The binder covers a mostly helical face of the bacterial small ribosomal subunit protein bS20. This surface is rich in positively charged arginines and lysines, with a few hydrophobic and aromatic side chains among them. Every effect on binding described here comes from a computed assessment of a predicted structure, with nothing measured experimentally.

Target sequence: MPLRHKSAIRQHRRSLKNRATNQRNKSMMRTYIKKIRETIESGNREAALELLPKVVKIIDKTVAKGAIHKNTGSRYKSRLSKQVQMMTSSAS

Starting design, an 87-residue minibinder: MSEEDKRELRKDLVRDYLKAKREIEEGGPTKEHADFLEMIIYEIADLGGNGDPDNYDDEDITPEKIREYLRKRFPDFEELEKELENE

The binder's first helix lies along the target's Arg75, Arg79, Lys82, Gln83 and Met86. Its second helix spans the target's Lys26, Arg30 and Arg37 and the stretch from His69 to Arg79. Each round alters the best design so far, called the incumbent, and is compared with it.

## Round 1: D5V+D35T

D5V+D35T is predicted to bind far worse. In the incumbent, Asp5 of the first helix rests against the target's Met86, while Asp35 of the second grazes the target's Ala67 to His69 loop and Thr72. Both replacements are uncharged and branch close to the backbone. The variant has no reliable placement on the target, so neither change can be singled out.

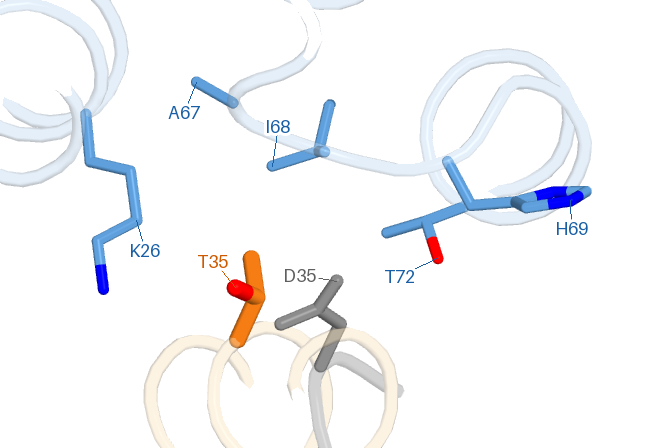
D35T near target Ala67, Ile68, His69 and Thr72, with the old side chain gray, the new one orange and target residues blue. Dashes in these pictures mark polar contacts in a single prediction; the description keeps to bonds found in a majority of the models.

## Round 2: D5L+D35A

The predicted effect of D5L+D35A is strongly negative, and the binding pose is again uncertain. Leucine and alanine suit helices better than valine and threonine, so poor helix formation is a less likely explanation. Both rounds remove negative charge facing a basic target, which may be the shared problem.

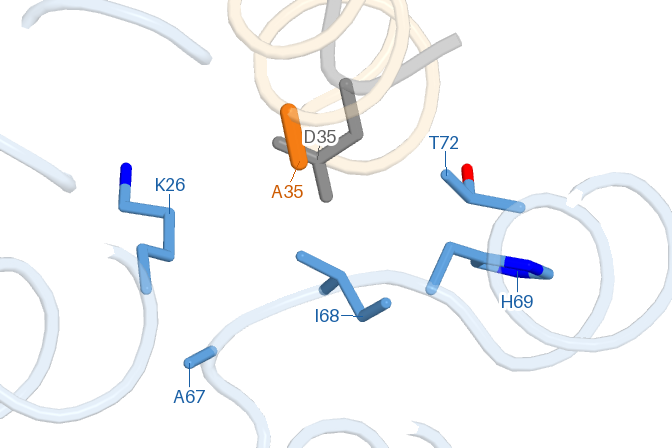
D35A beside target Ala67, Ile68, His69 and Thr72.

## Round 3: M1L+D12Q

M1L+D12Q is predicted to be tolerated, with about the same binding. At the binder's tip, Leu1 keeps methionine's contact with target Met86 and adds Met87. In the first helix, neutral Gln12 gives up a salt bridge, a pairing of opposite charges, with target Lys82 and leans on Arg79. That arginine gains a salt bridge to binder Asp16 but loses a hydrogen bond to the backbone of binder Leu9. The gains and losses may cancel, and the incumbent stays.

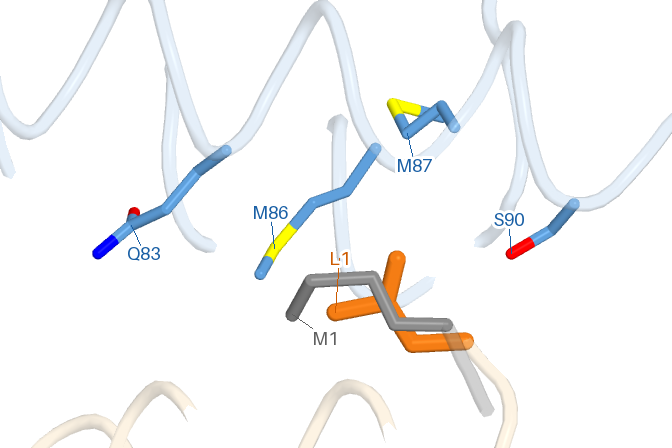
M1L with target Gln83, Met86 and Met87.

## Round 4: M1R+D5G

With M1R+D5G, the modelled interface deteriorates sharply. The incumbent's Met1 and Asp5 both touch target Met86, but their replacements cannot be placed with confidence. Arginine brings positive charge toward a positive target and glycine tends to loosen helices, so either could contribute.

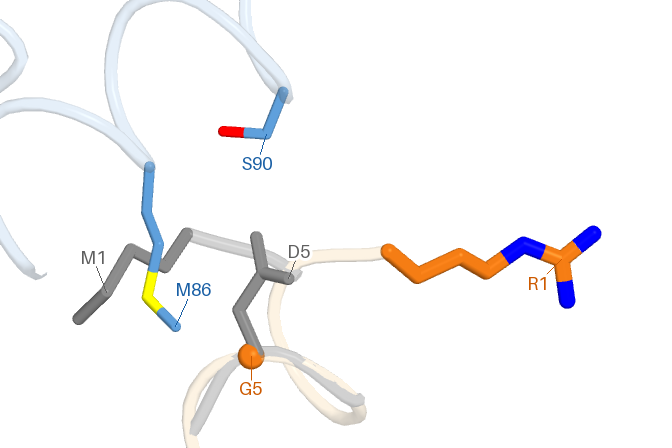
M1R+D5G laid onto the earlier pose, near target Met86 and Ser90.

## Round 5: M1V+E8Q

M1V+E8Q is predicted to weaken binding greatly. Binder Met1 and Glu8 both lie against target Met86, and Glu8, in the first helix, also pairs with target Lys82. Glutamine keeps the shape but drops the charge. That may matter, though no dependable complex emerges to separate its effect from valine's.

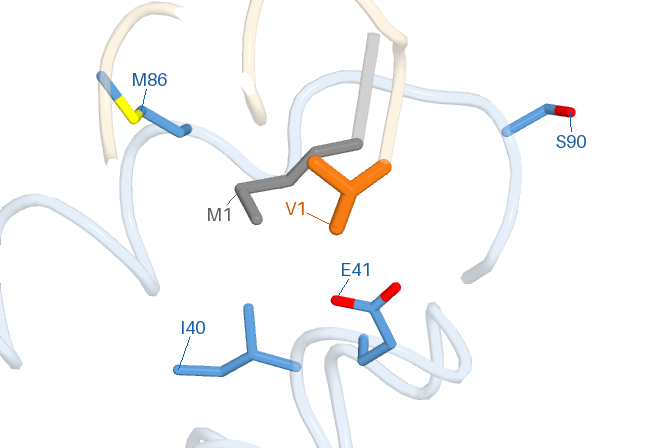
M1V among target Ile40, Glu41 and Met86.

## Round 6: L9M+E43I

L9M+E43I is predicted to be very damaging. The incumbent's Leu9 nestles against target Gln83 and Met86, while its backbone and the second helix's Glu43 both engage target Arg79. Isoleucine cannot replace glutamate's salt bridge, and methionine is more flexible than leucine. Either might explain why the variant finds no convincing pose.

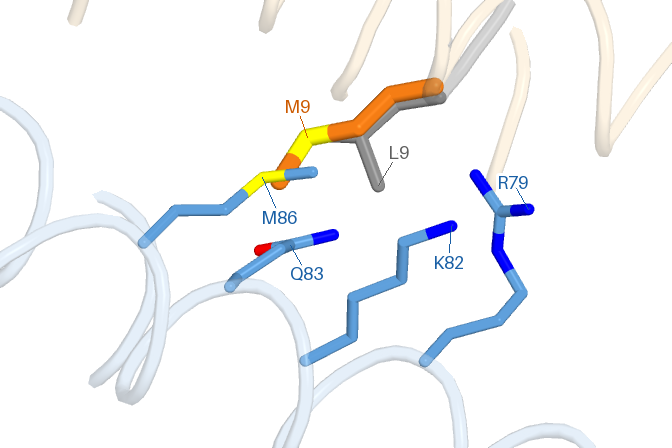
L9M laid onto the earlier pose, with target Arg79, Gln83 and Met86.

## Round 7: L9Q+Y42W

The design carrying L9Q+Y42W is predicted to bind much worse. Glutamine puts a polar group where binder Leu9 meets target Met86. In the second helix, tryptophan needs more room than Tyr42, which lies against target Arg30. Both are plausible costs, but the new contacts are too uncertain to read.

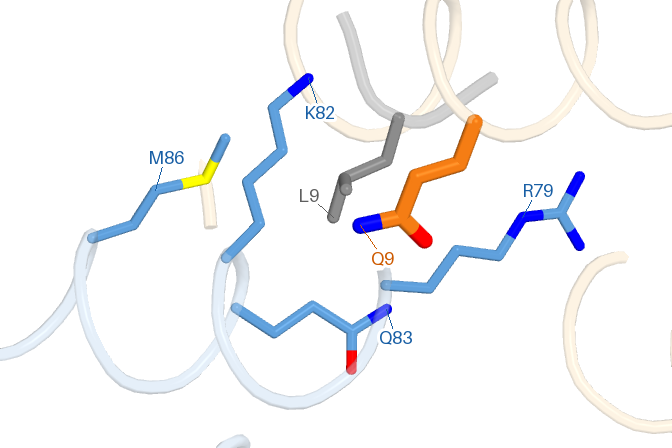
L9Q facing target Lys82, Gln83 and Met86.

## Round 8: L9Y+M39I

For L9Y+M39I, the predicted effect is strongly negative. Binder Met39, in the second helix, reaches target Thr72 and Tyr76, and the shorter, branched isoleucine may not fit there. Tyrosine adds bulk and a hydroxyl at binder position 9. Without a trustworthy pose, the cause stays open.

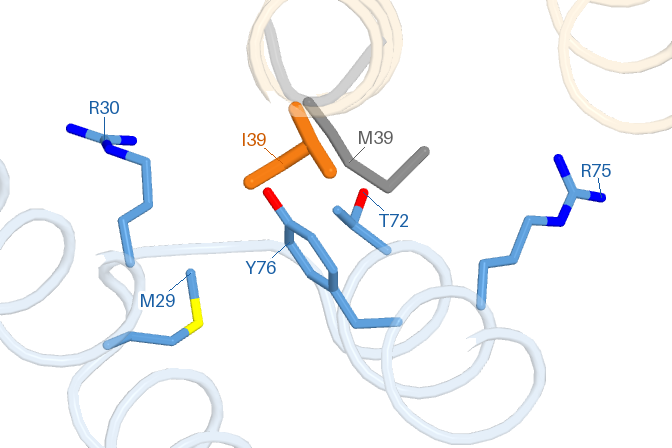
M39I laid onto the earlier pose, near target Thr72, Arg75 and Tyr76.

## Round 9: E38Q

E38Q is predicted to weaken binding severely. Glu38, in the binder's second helix, forms a salt bridge with target Lys26, whereas the glutamine variant has no well-defined placement. Because the side chains are nearly the same size, this single change suggests that the charge itself matters.

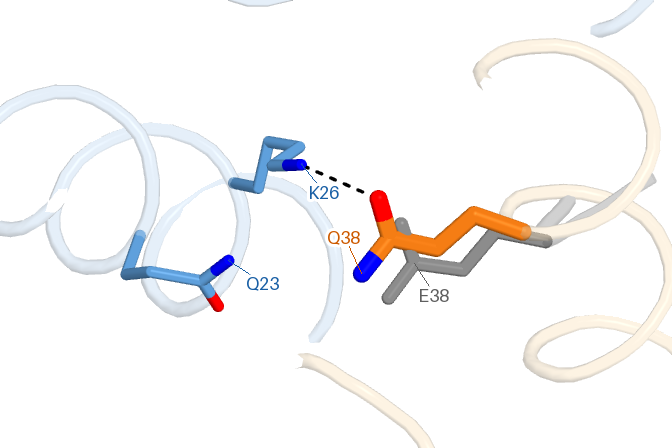
E38Q next to target Gln23 and Lys26.

## Round 10: P53Y

P53Y is predicted to bind better and becomes the incumbent. Pro53 sits in a binder loop without lasting contact with the target, while Tyr53 settles against target Arg30. An aromatic ring offers arginine a broad surface, which may explain the gain. The binder also shifts on the target, so the benefit need not be entirely local.

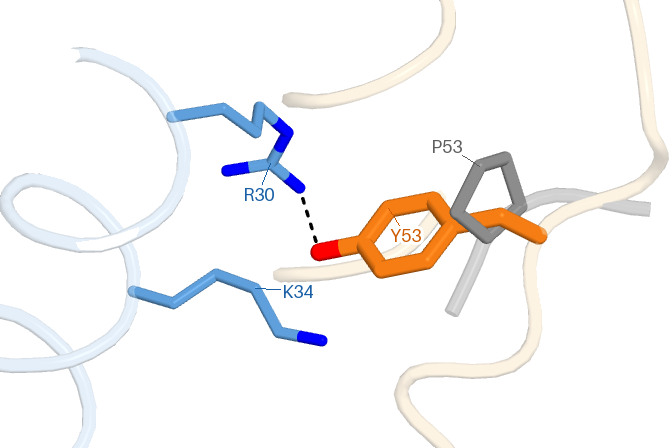
P53Y with target Arg30 and Lys34.

## Round 11: L9F+Y42F

The modelled interface improves with L9F+Y42F, and both changes are carried forward. Binder Leu9 touches target Lys82, Gln83 and Met86, whereas Phe9 meets Arg79 and Gln83. Binder Phe42 keeps a ring against target Arg30, so the hydroxyl seems dispensable. Binder Glu43 gains contact with target Tyr76, although binder Met1, Asp12 and Leu13 lose their respective contacts with target Met86, Lys82 and Arg79. Better nonpolar packing is a possible reason, but neither change can be credited alone.

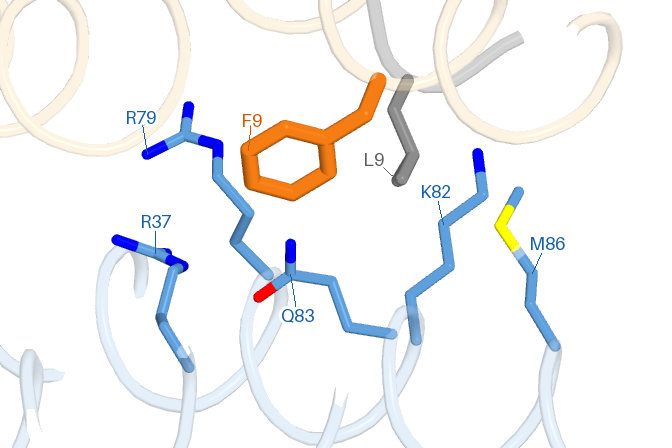
L9F among target Arg79, Lys82, Gln83 and Met86.

## Round 12: E43D+D46Y

E43D+D46Y is predicted to bind worse. In the binder's second helix, the shorter Asp43 keeps the salt bridges to target Arg37 and Arg79 but no longer reaches Tyr76. Binder Tyr46 trades a salt bridge with target Arg37 for packing against Arg37 and Glu41 and a hydrogen bond to the latter. Binder Tyr53 and Asp54 also pick up target Lys34. These additions apparently do not repay what is lost.

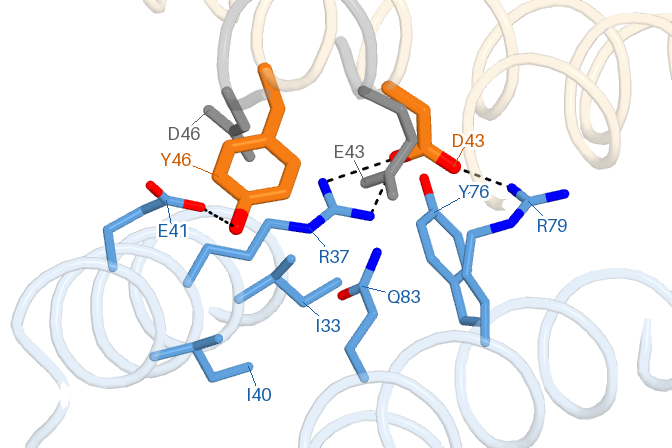
E43D+D46Y with target Arg37, Glu41, Tyr76 and Arg79.

## Round 13: M39A

M39A is predicted to be highly damaging. The incumbent's Met39 fits among target Thr72, Arg75 and Tyr76, and with alanine the complex becomes uncertain. A lone methyl group probably leaves that space unfilled.

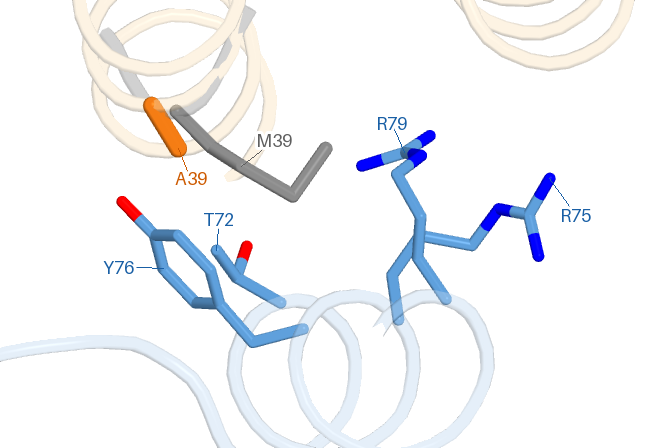
M39A laid onto the earlier pose, beside target Thr72, Arg75 and Tyr76.

## Round 14: F42M

With F42M, the modelled interface deteriorates greatly. Binder Phe42 lies against target Arg30, but the methionine variant cannot be positioned reliably. Tyrosine and phenylalanine both hold this contact, suggesting that a flat ring of their size matters more than hydrophobicity alone.

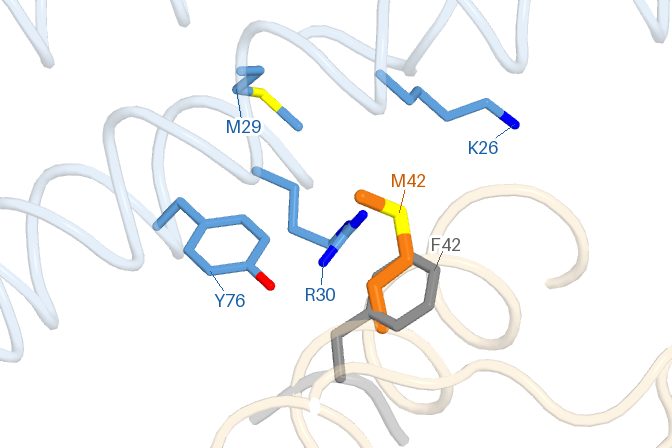
F42M near target Met29, Arg30 and Tyr76.

## Round 15: F36D

F36D is predicted to bind far worse. Phe36, in the binder's second helix, presses against target Arg75. Asp36 instead forms a salt bridge with it and a hydrogen bond to target Thr72, but the binder shifts. Its Asp12 loses salt bridges to target Arg75 and Arg79, its Met39 swaps target Thr72 for Met29, and its Asp46 meets target Lys34. An attractive local charge pair seems to come at the expense of the wider fit.

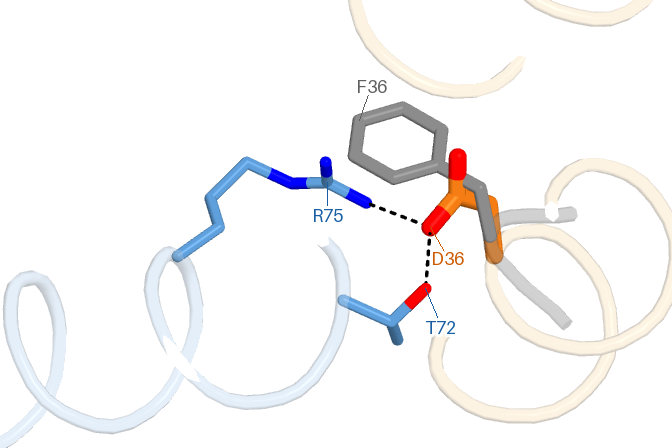
F36D with target Thr72 and Arg75.

## Round 16: D16E+M39A

The predicted effect of D16E+M39A is strongly negative. Asp16, in the binder's first helix, pairs with target Arg75 and Arg79, close to where binder Met39 packs. The variant yields no credible pose. M39A does that by itself, so little can be learned here about the longer acid.

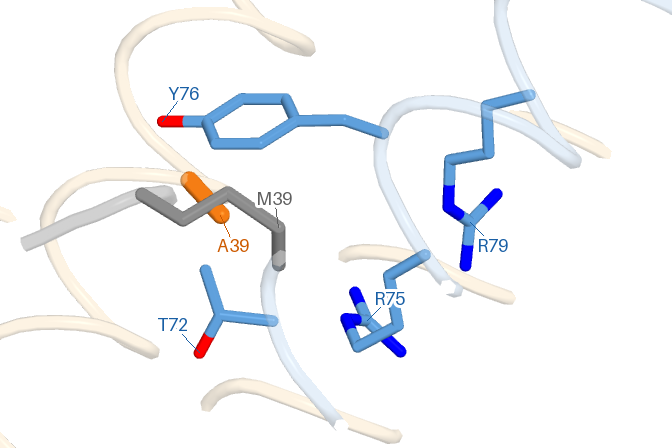
M39A among target Thr72, Arg75, Tyr76 and Arg79.

## Round 17: D35V

D35V is predicted to weaken binding greatly. In the incumbent, Asp35 now sits against target Ile68 and Thr72 and forms a hydrogen bond to the backbone of His69. Valine's side chain cannot make that bond, and the pose becomes unreliable. A need for the carboxylate would also fit the earlier threonine and alanine variants.

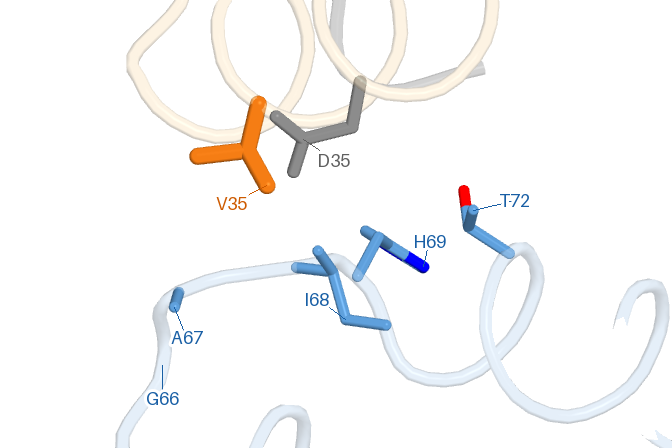
D35V beside target Ile68, His69 and Thr72.

## Round 18: D16E+D58E

D16E+D58E is predicted to be very damaging. Binder Glu16 keeps the salt bridge to target Arg75 but loses Arg79. In a binder loop, Asp58 has no stable partner, whereas Glu58 forms a salt bridge with target Arg19 and a hydrogen bond with Gln23. The binder moves: its Asp46 gains packing against target Arg37, while its Phe9 leaves target Arg79 and its Glu43 leaves target Tyr76. Either longer acid might draw it away from a better central fit.

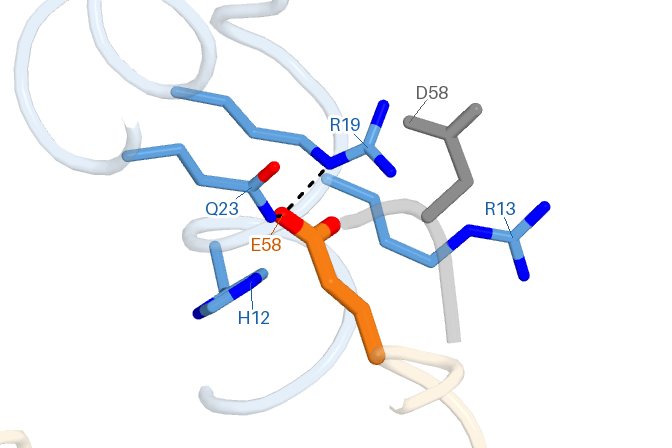
D58E near target Arg19 and Gln23, with the old binder laid onto the new pose.

## Round 19: M1Q+L47I

M1Q+L47I is predicted to strengthen binding, and both changes are kept. Binder Met1 rests on target Ile40, which Gln1 only brushes. In the binder's second helix, Leu47 hardly reaches target Gln83, but Ile47 packs against target Arg37, as binder Asp46 now does too. Closer packing around that arginine is a plausible cause, though neither change is tested alone.

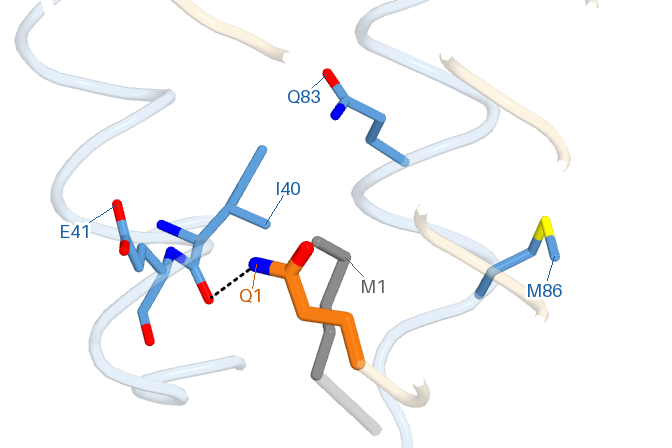
M1Q near target Ile40, Glu41 and Met86.

## The resulting design

The best design carries M1Q+L9F+Y42F+L47I+P53Y. It is predicted to bind far better than the start, with a confidently modelled interface.

Final sequence: QSEEDKREFRKDLVRDYLKAKREIEEGGPTKEHADFLEMIIFEIADIGGNGDYDNYDDEDITPEKIREYLRKRFPDFEELEKELENE

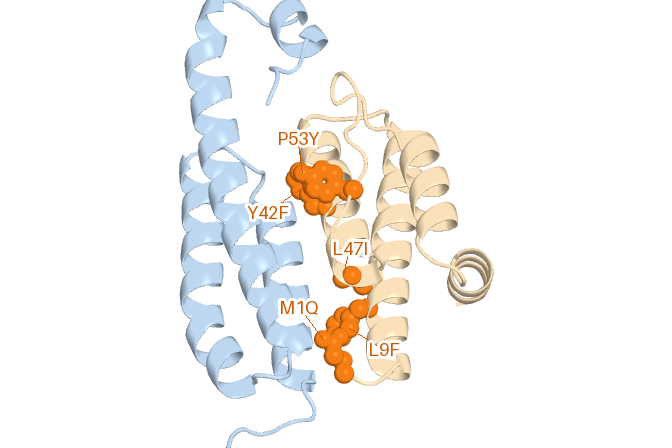
The whole final complex, with the target pale blue, the binder pale orange and side chains that differ from the start as orange spheres.

## What this target wants

The predictions favor acidic side chains placed precisely against this basic surface. Binder Asp12 and Asp16 pair with target Arg75 and Arg79, while binder Glu43 bridges target Arg37 and Arg79, and binder Asp46 bridges target Arg30 and Arg37. Single changes give the clearest support for binder Glu38, opposite target Lys26, and binder Asp35, at the backbone of target His69.

Between these charges, the predictions favor substantial nonpolar side chains: on the binder, a long methionine at 39 and rings at 36 and 42, which lie against target Tyr76, Arg75 and Arg30 respectively. Binder Phe9 and Ile47 fit this pattern, though each arrives with another change. Tyrosine at binder position 53 is predicted to be advantageous on its own, yet it is not among the final design's steady contacts, so its role is less clear.

The predictions argue against neutralizing binder Asp35 or Glu38, shrinking Met39, or giving up the rings at 36 and 42, even for a new salt bridge. They also caution against gaining contacts at the edge while loosening the fit around the target's Arg75, Tyr76 and Arg79.